The nanobody covered a mostly helical surface of its target, a globin from Aliiroseovarius. The patch ran along a helix near the N-terminus, into the loop after it, and across to a helical stretch further along the chain. The structures and binding effects described here were all computed, and none was measured.

Target sequence: MDHLTRAQCLHSLDLLVGQEDAFAHAFFPLLFARAPELRVLFGDNIDDPTQQVRVLYRMMMAFAGNDVTLIAGLRLIGFRLAMRGLGADQAELMANTLIGTLKRQLGNSWQSDFAFAWRIEKEDALDAMALGADLMAA

Starting nanobody: QVQLQESGGGLVQPGGSLRLSCAASGTISDNNSMGWYRQAPGKERELVASIYGDDYPIYAESVEGRFTISRDNVKNTLYLQMNSLKPEDTAMYYCRDSVNFSWGQGTQVTVSS

The two are predicted to dock like this:
Amino acid sequence: MDHLTRAQCLHSLDLLVGQEDAFAHAFFPLLFARAPELRVLFGDNIDDPTQQVRVLYRMMMAFAGNDVTLIAGLRLIGFRLAMRGLGADQAELMANTLIGTLKRQLGNSWQSDFAFAWRIEKEDALDAMALGADLMAA
Amino acid sequence: QVQLQESGGGLVQPGGSLRLSCAASGTISDNNSMGWYRQAPGKERELVASIYGDDYPIYAESVEGRFTISRDNVKNTLYLQMNSLKPEDTAMYYCRDSVNFSWGQGTQVTVSS
Repeated sequence: MDHLTRAQCLHSLDLLVGQEDAFAHAFFPLLFARAPELRVLFGDNIDDPTQQVRVLYRMMMAFAGNDVTLIAGLRLIGFRLAMRGLGADQAELMANTLIGTLKRQLGNSWQSDFAFAWRIEKEDALDAMALGADLMAA
Repeated sequence: QVQLQESGGGLVQPGGSLRLSCAASGTISDNNSMGWYRQAPGKERELVASIYGDDYPIYAESVEGRFTISRDNVKNTLYLQMNSLKPEDTAMYYCRDSVNFSWGQGTQVTVSS
């Protein structure tokens, strides 16, 4: 991963600080409206606002980085999608919803360099989830 | 677990300077961002400056050209050099590490005649 790309993704998250509740409250209803089948990934307590914020931030950090711990988390997500008969379409929908919600939440603070960086990081995250799905098939 | 401790705040006259420090205990990755945030009474906490590694800073428009963020990865310390301070800069200043999801306790900066 390019250091500049990671810097831009992390800086967009740095700008989100203080808005985490609003972000989570926008993200989860939209995700579940688009793909109700993804609800199973998040457990029974995902309607708890504190849990929503915690889960969302971990997801954003995983999508933004190639830290070994966070990449293992993405592989686990991919494995869990495959256990439920879900796959790349659902992974991409989740990633697009995350990035789209971030863009809307940042509004005028959103920069074109963020869009480019998140497109690259999204593809790396989707590749990690695909590896996790392959482990389920093995 | 990373613990963060800010220092260097104080009372200063308009036009003056301060240098904030944030010491980190524990392991800090050079593949993260660290940043300074501030919160004035009655306002939301806002980003002042952030730096990824030691090379890629960003600044809020209100402080660009006046503040400089830097990081010493050997000392695990984040700095904020604040020049040409204005009363509007009065706030509690917090240090944050993005990867470890950690905050400091804050240091007060007061810019007053």

Numbering is sequential along each chain and follows no antibody scheme. Every swap was in the binder, and each variant was built from and compared with the running best, initially the starting nanobody.

## Variant 1: positions 52 and 99

For Y52W/V99A, predicted binding was far lower. In CDR2, binder Y52 had rested against target H3, R6, A7 and L10, while V99 in CDR3 had met target M61. The variant could not be placed reliably, so its contacts were unknown. Tryptophan may have crowded the helix, or alanine may have offered methionine too little surface.

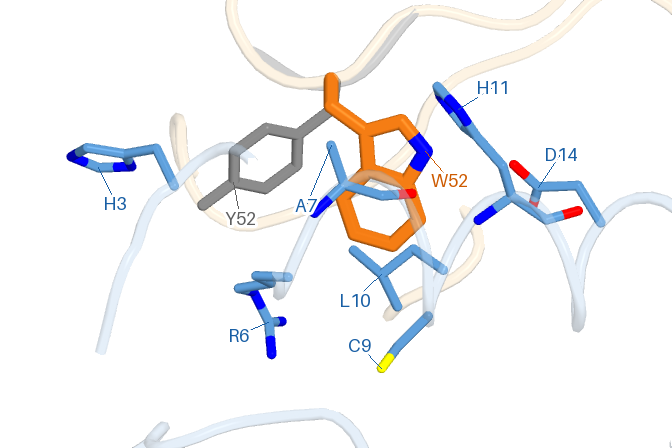
Y52W laid onto the earlier pose near target H3, R6, A7 and L10, with the old side chain gray, the new one orange and target residues blue. In every panel, a dashed line is a polar contact in that particular model; the text goes by what most predictions agree on, which may be fewer bonds.

## Variant 2: positions 54, 56 and 58

The D54G/Y56V/I58F variant showed better predicted binding and became the running best. All three swaps were in CDR2. Binder I58 had touched target H11, and phenylalanine also reached target L15 and F114, plausibly because its ring offered a broader nonpolar face. Binder V56 kept tyrosine's contacts with target L4 and A7 and its backbone hydrogen bond to H11, but left H3. Position 54 had no lasting contact either way.

Elsewhere, binder D55 gained a hydrogen bond to target H3, and S50 one to H11. Binder R96 lost its salt bridge to target D14 and its hydrogen bond to Y57. No single swap could be credited.

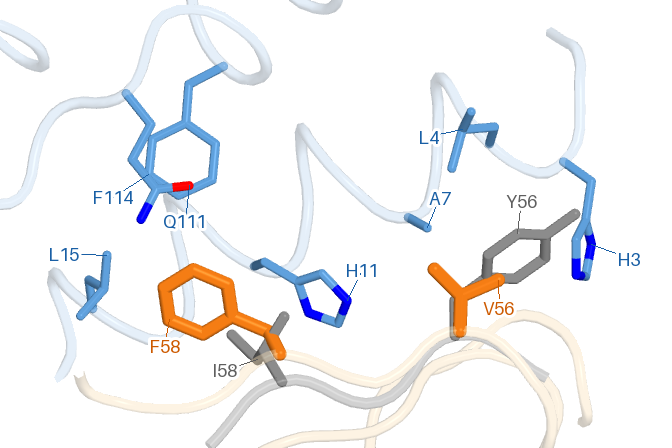
Y56V and I58F beside target L4, A7, H11, L15 and F114.

## Variant 3: positions 52 and 53

Computed against the running best, Y52F/G53A was strongly negative for binding and gave no dependable pose. Phenylalanine kept the ring that had lain along target H3, R6, A7 and L10 but dropped the hydroxyl. Binder G53 had made no lasting contact, though glycine can allow loop shapes that alanine resists. Either change could have been responsible.

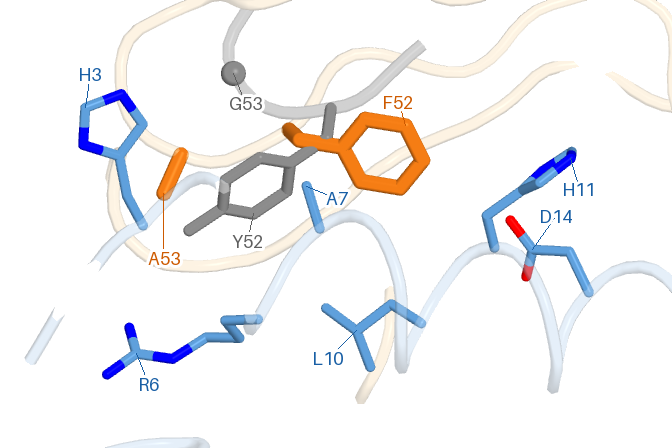
Y52F and G53A near target H3, R6, A7, L10 and D14.

## Variant 4: positions 31, 33 and 50

For N31F/S33N/S50L, modelled binding was much lower, and the binder's position was uncertain. In CDR1, binder N31 had hydrogen-bonded to target R6 and the backbone of G65, and S33 to target D14. Binder S50 in CDR2 had bonded to target H11 and D14. Phenylalanine and leucine side chains cannot make such bonds, which may explain the drop.

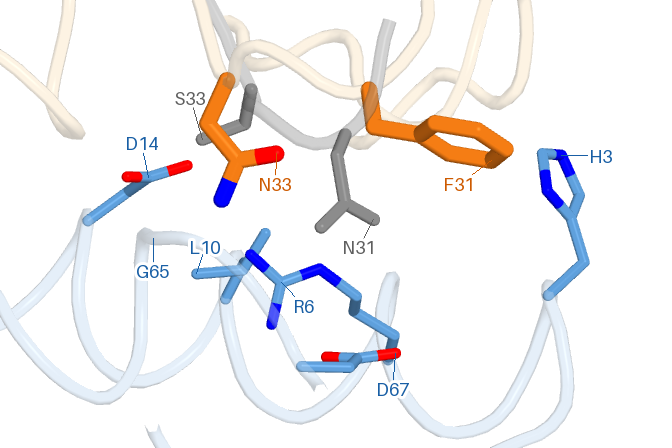
N31F and S33N laid onto the earlier pose near target R6, L10, D14 and G65.

## Variant 5: positions 33, 57 and 99

The S33N/P57T/V99T variant showed better computed binding and took over as the running best. Like serine, binder N33 touched target L10 and hydrogen-bonded to D14. Binder position 57 gave up a faint contact with target H11, while T99 grazed target G65 as well as A64.

The larger changes lay elsewhere. Binder F58 now met target A7 and Q8, and S98 bonded to target D14, while N31 lost a hydrogen bond to target R6 and S50 lost those to H11 and D14. Removing proline may have let CDR2 settle differently, though that swap was not tested alone.

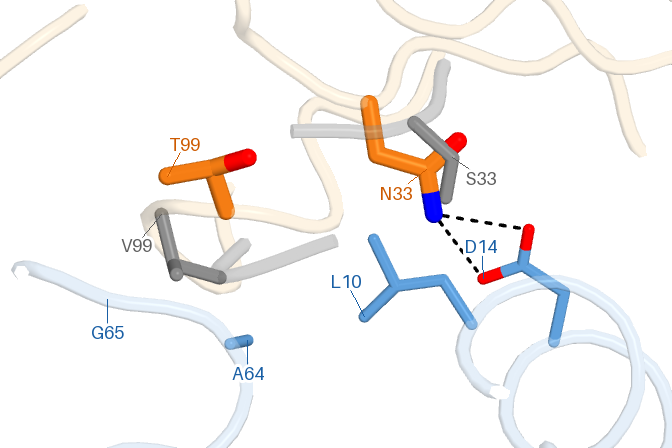
S33N and V99T with target L10, D14, A64 and G65.

## Variant 6: positions 33, 50 and 58

Computed against the running best, N33S/S50P/F58L was strongly negative for binding. Binder position 33 left target L10 and D14 and bonded to N66 instead. Binder L58 kept target H11 but lost the ring's contacts with A7 and Q8. Binder P50 only skimmed target H11 and D14, as serine had, but may have strained its strand. Serine had reached D14 from position 33 before, so its departure probably depended on the surrounding residues.

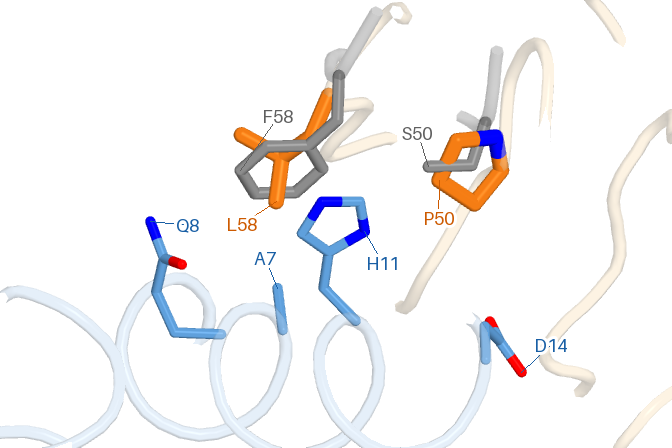
F58L and S50P beside target A7, Q8, H11 and D14.

## Variant 7: positions 50, 53 and 58

For S50G/G53Q/F58S, predicted binding was far lower, and the pose moved. Binder Q53 lay against target H3 and hydrogen-bonded to R6, but S58 retained only target H11, and G50 made no lasting contact. Binder F101 in CDR3 also came away from target M60 and M61. The new polar contact apparently did not repay the lost packing.

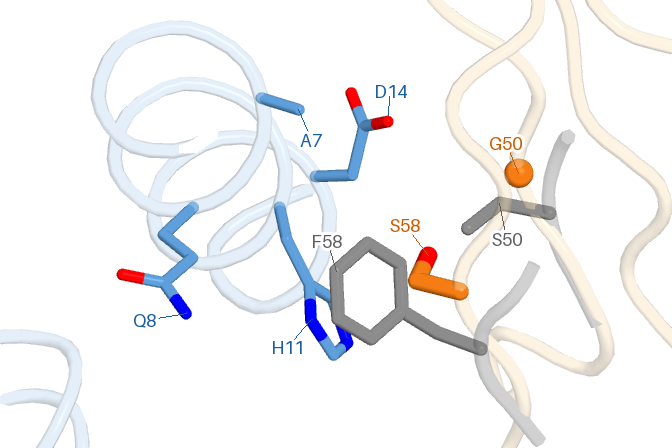
F58S and S50G near target A7, Q8, H11 and D14.

## Variant 8: positions 52, 96 and 99

The Y52R/R96F/T99D variant showed much poorer predicted binding and found no reliable placement. Binder Y52 had covered target H3, A7 and L10, a largely nonpolar patch that probably suited arginine less. In CDR3, F96 removed a positive charge near target D14, and D99 added a negative one where threonine had grazed target A64 and G65.

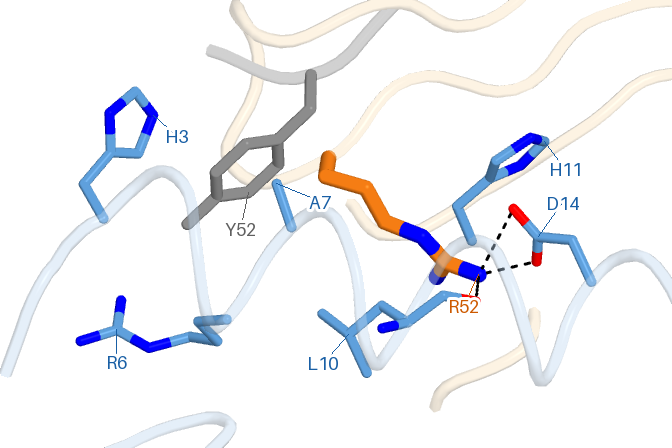
Y52R near target H3, R6, A7, L10 and D14.

## Variant 9: positions 30 and 32

Computed against the running best, D30N/N32E was negative for binding. Neither CDR1 position held a lasting contact with the target before or after, so the contacts did not explain the decline. The swaps moved a negative charge along the loop, which might have altered its shape.

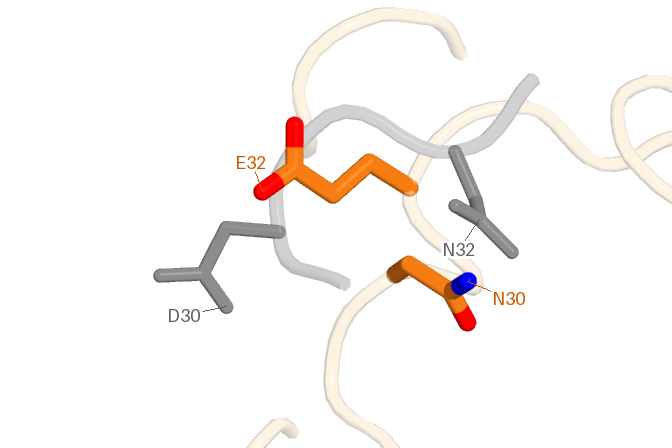
D30N and N32E, with the old binder laid onto the new pose and no target residue close enough to draw.

## Variant 10: positions 52 and 98

For Y52F/S98M, expected binding was far lower, with no trustworthy pose. Binder Y52, against target H3, A7 and L10, lost its hydroxyl. So did S98 in CDR3, which had hydrogen-bonded to target D14, a role methionine could not fill. Y52F had now appeared in both this variant and variant 3, which cast suspicion on it without isolating it.

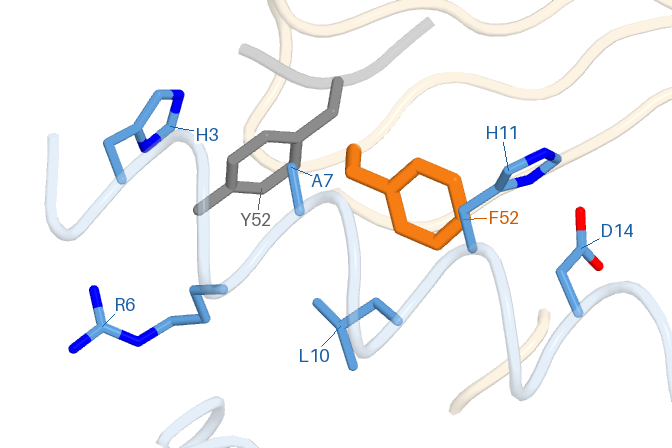
Y52F beside target H3, A7, L10, H11 and D14.

## Variant 11: positions 33, 96 and 99

The N33K/R96V/T99M variant showed much poorer modelled binding, despite attractive new contacts. Binder K33 formed a salt bridge with target D14, bonded to the backbone of L10, and extended to L13 and M61. Binder M99 reached target Y57, while V96 kept only a faint touch on target V17.

However, the pose shifted, separating binder L47 from target L15, Y52 from target A7, and D55 from target H3. The longer side chains may have gained their contacts at the expense of the overall fit.

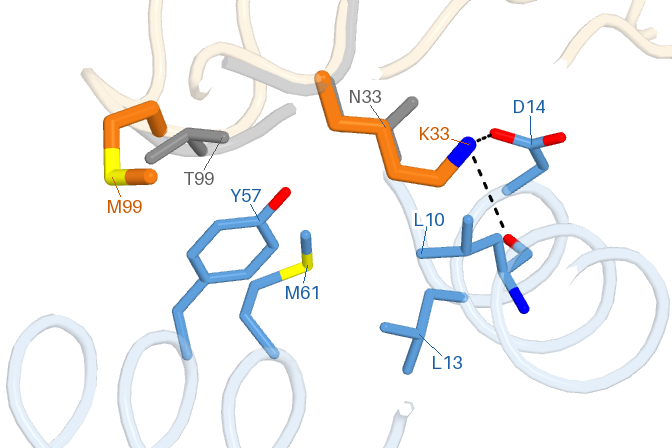
N33K and T99M near target L10, L13, D14, Y57 and M61, with the old binder laid onto the new pose.

## Variant 12: positions 52, 55 and 98

Computed against the running best, Y52Q/D55Y/S98L was strongly negative for binding, and the pose was unresolved. The swaps removed the binder ring that had covered target H3, A7 and L10, the aspartate that had bonded to H3, and the serine that had bonded to D14. Their separate costs could not be told apart.

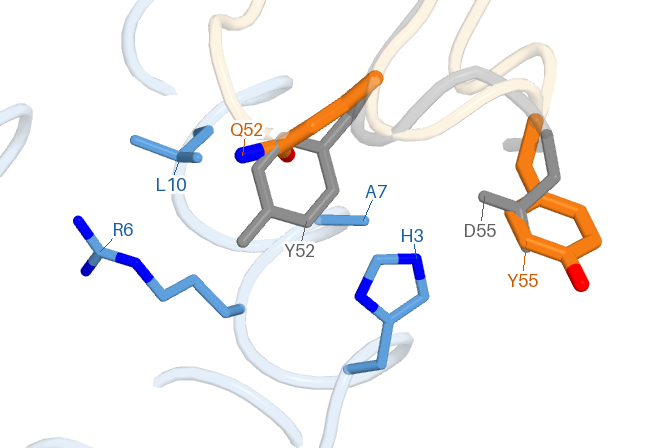
Y52Q and D55Y laid onto the earlier pose near target H3, R6, A7 and L10.

## Variant 13: positions 55, 96 and 101

For D55L/R96M/F101L, predicted binding was much lower, and no credible pose emerged. Nonpolar side chains replaced binder D55, the partner of target H3, and R96, which had lightly touched target D14 and V17. Binder F101 had lain against target M60 and M61. Methionines often fit well against aromatic rings, so leucine may have been a poorer match.

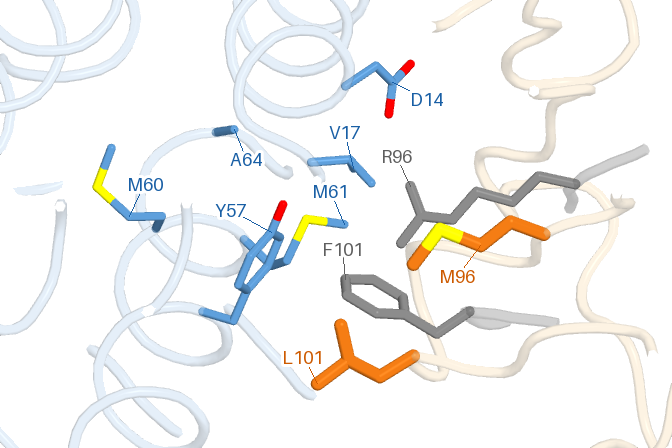
F101L and R96M near target D14, V17, Y57, M60 and M61.

## Variant 14: positions 33 and 53

The N33D/G53R variant showed far poorer computed binding and could not be positioned with confidence. Binder N33 had hydrogen-bonded to target D14, which would be expected to repel aspartate. Binder G53 had just brushed target H3, and arginine brought bulk and positive charge near target R6. Either mismatch could have contributed.

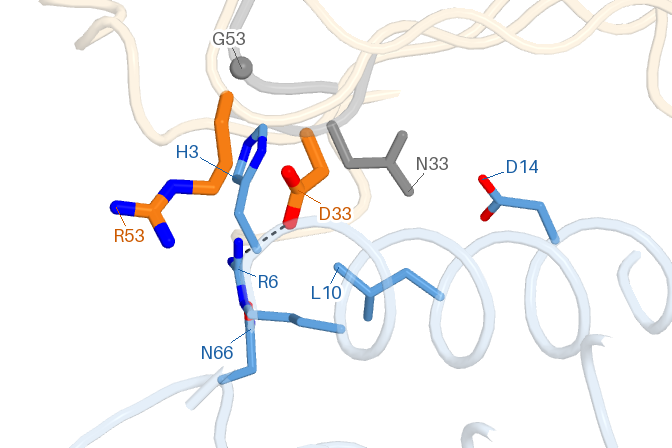
N33D and G53R near target H3, R6, L10 and D14.

## Variant 15: positions 28 and 30

Computed against the running best, I28D/D30N was positive for binding, and both swaps were kept. Neither CDR1 position had a lasting target contact before or after. Elsewhere, binder V56 gained contact with target L4, and D55 lost its hydrogen bond to target H3. These changes did not clearly explain the gain. D30N had also been in variant 9, so the opposite outcomes pointed to its companion swaps.

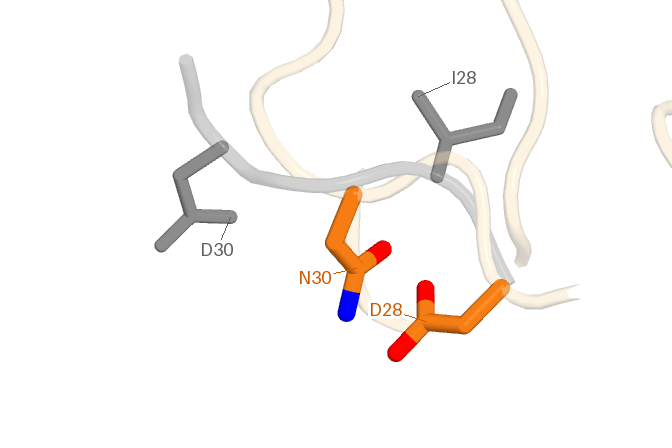
I28D and D30N, with the old binder laid onto the new pose and no target residue close enough to draw.

## What the target wanted

The best design overall was variant 15, which carried I28D/D30N/S33N/D54G/Y56V/P57T/I58F/V99T. Its predicted binding was far better than the starting nanobody's, and its interface was modelled with confidence.

Final nanobody: QVQLQESGGGLVQPGGSLRLSCAASGTDSNNNNMGWYRQAPGKERELVASIYGGDVTFYAESVEGRFTISRDNVKNTLYLQMNSLKPEDTAMYYCRDSTNFSWGQGTQVTVSS

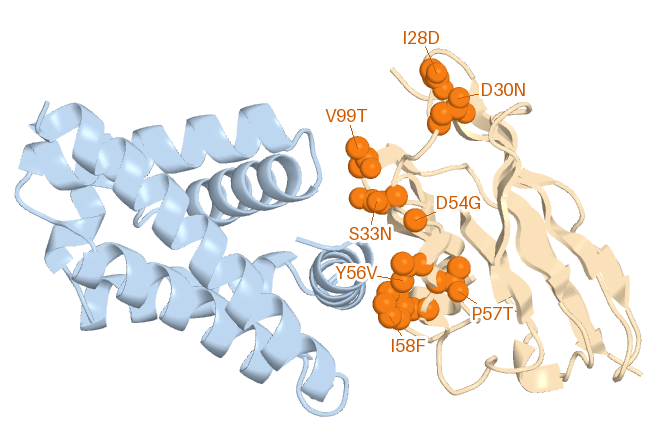
The whole final complex, with the target pale blue, the binder pale orange and side chains that differ from the start as orange spheres.

The predictions favored aromatic cover along the target's N-terminal helix. In the final model, binder Y52 lay against target A7, L10, H11 and D14, and F58 against A7, Q8 and H11, while the compact V56 met H3, L4 and A7. Every variant that replaced Y52 or F58 fared far worse, although each carried other swaps too.

Target D14 was the polar hub, and the models favored hydrogen-bond donors and positive charge around it. It took hydrogen bonds from binder Y52 and S98, a salt bridge from R96, and a hydrogen bond to its backbone from framework Y37. Nonpolar contacts completed the site, with binder F101 on target Y57, M60 and M61, L47 on target L15, and Y37 and W103 on target V17. Those framework residues were never varied.

The predictions favored keeping binder S50 and G53, and an uncharged polar side chain at position 33. They argued against stripping the aromatic rings, placing acidic or nonpolar side chains where donors faced target D14, and adding long side chains whose new contacts came with a displaced binder.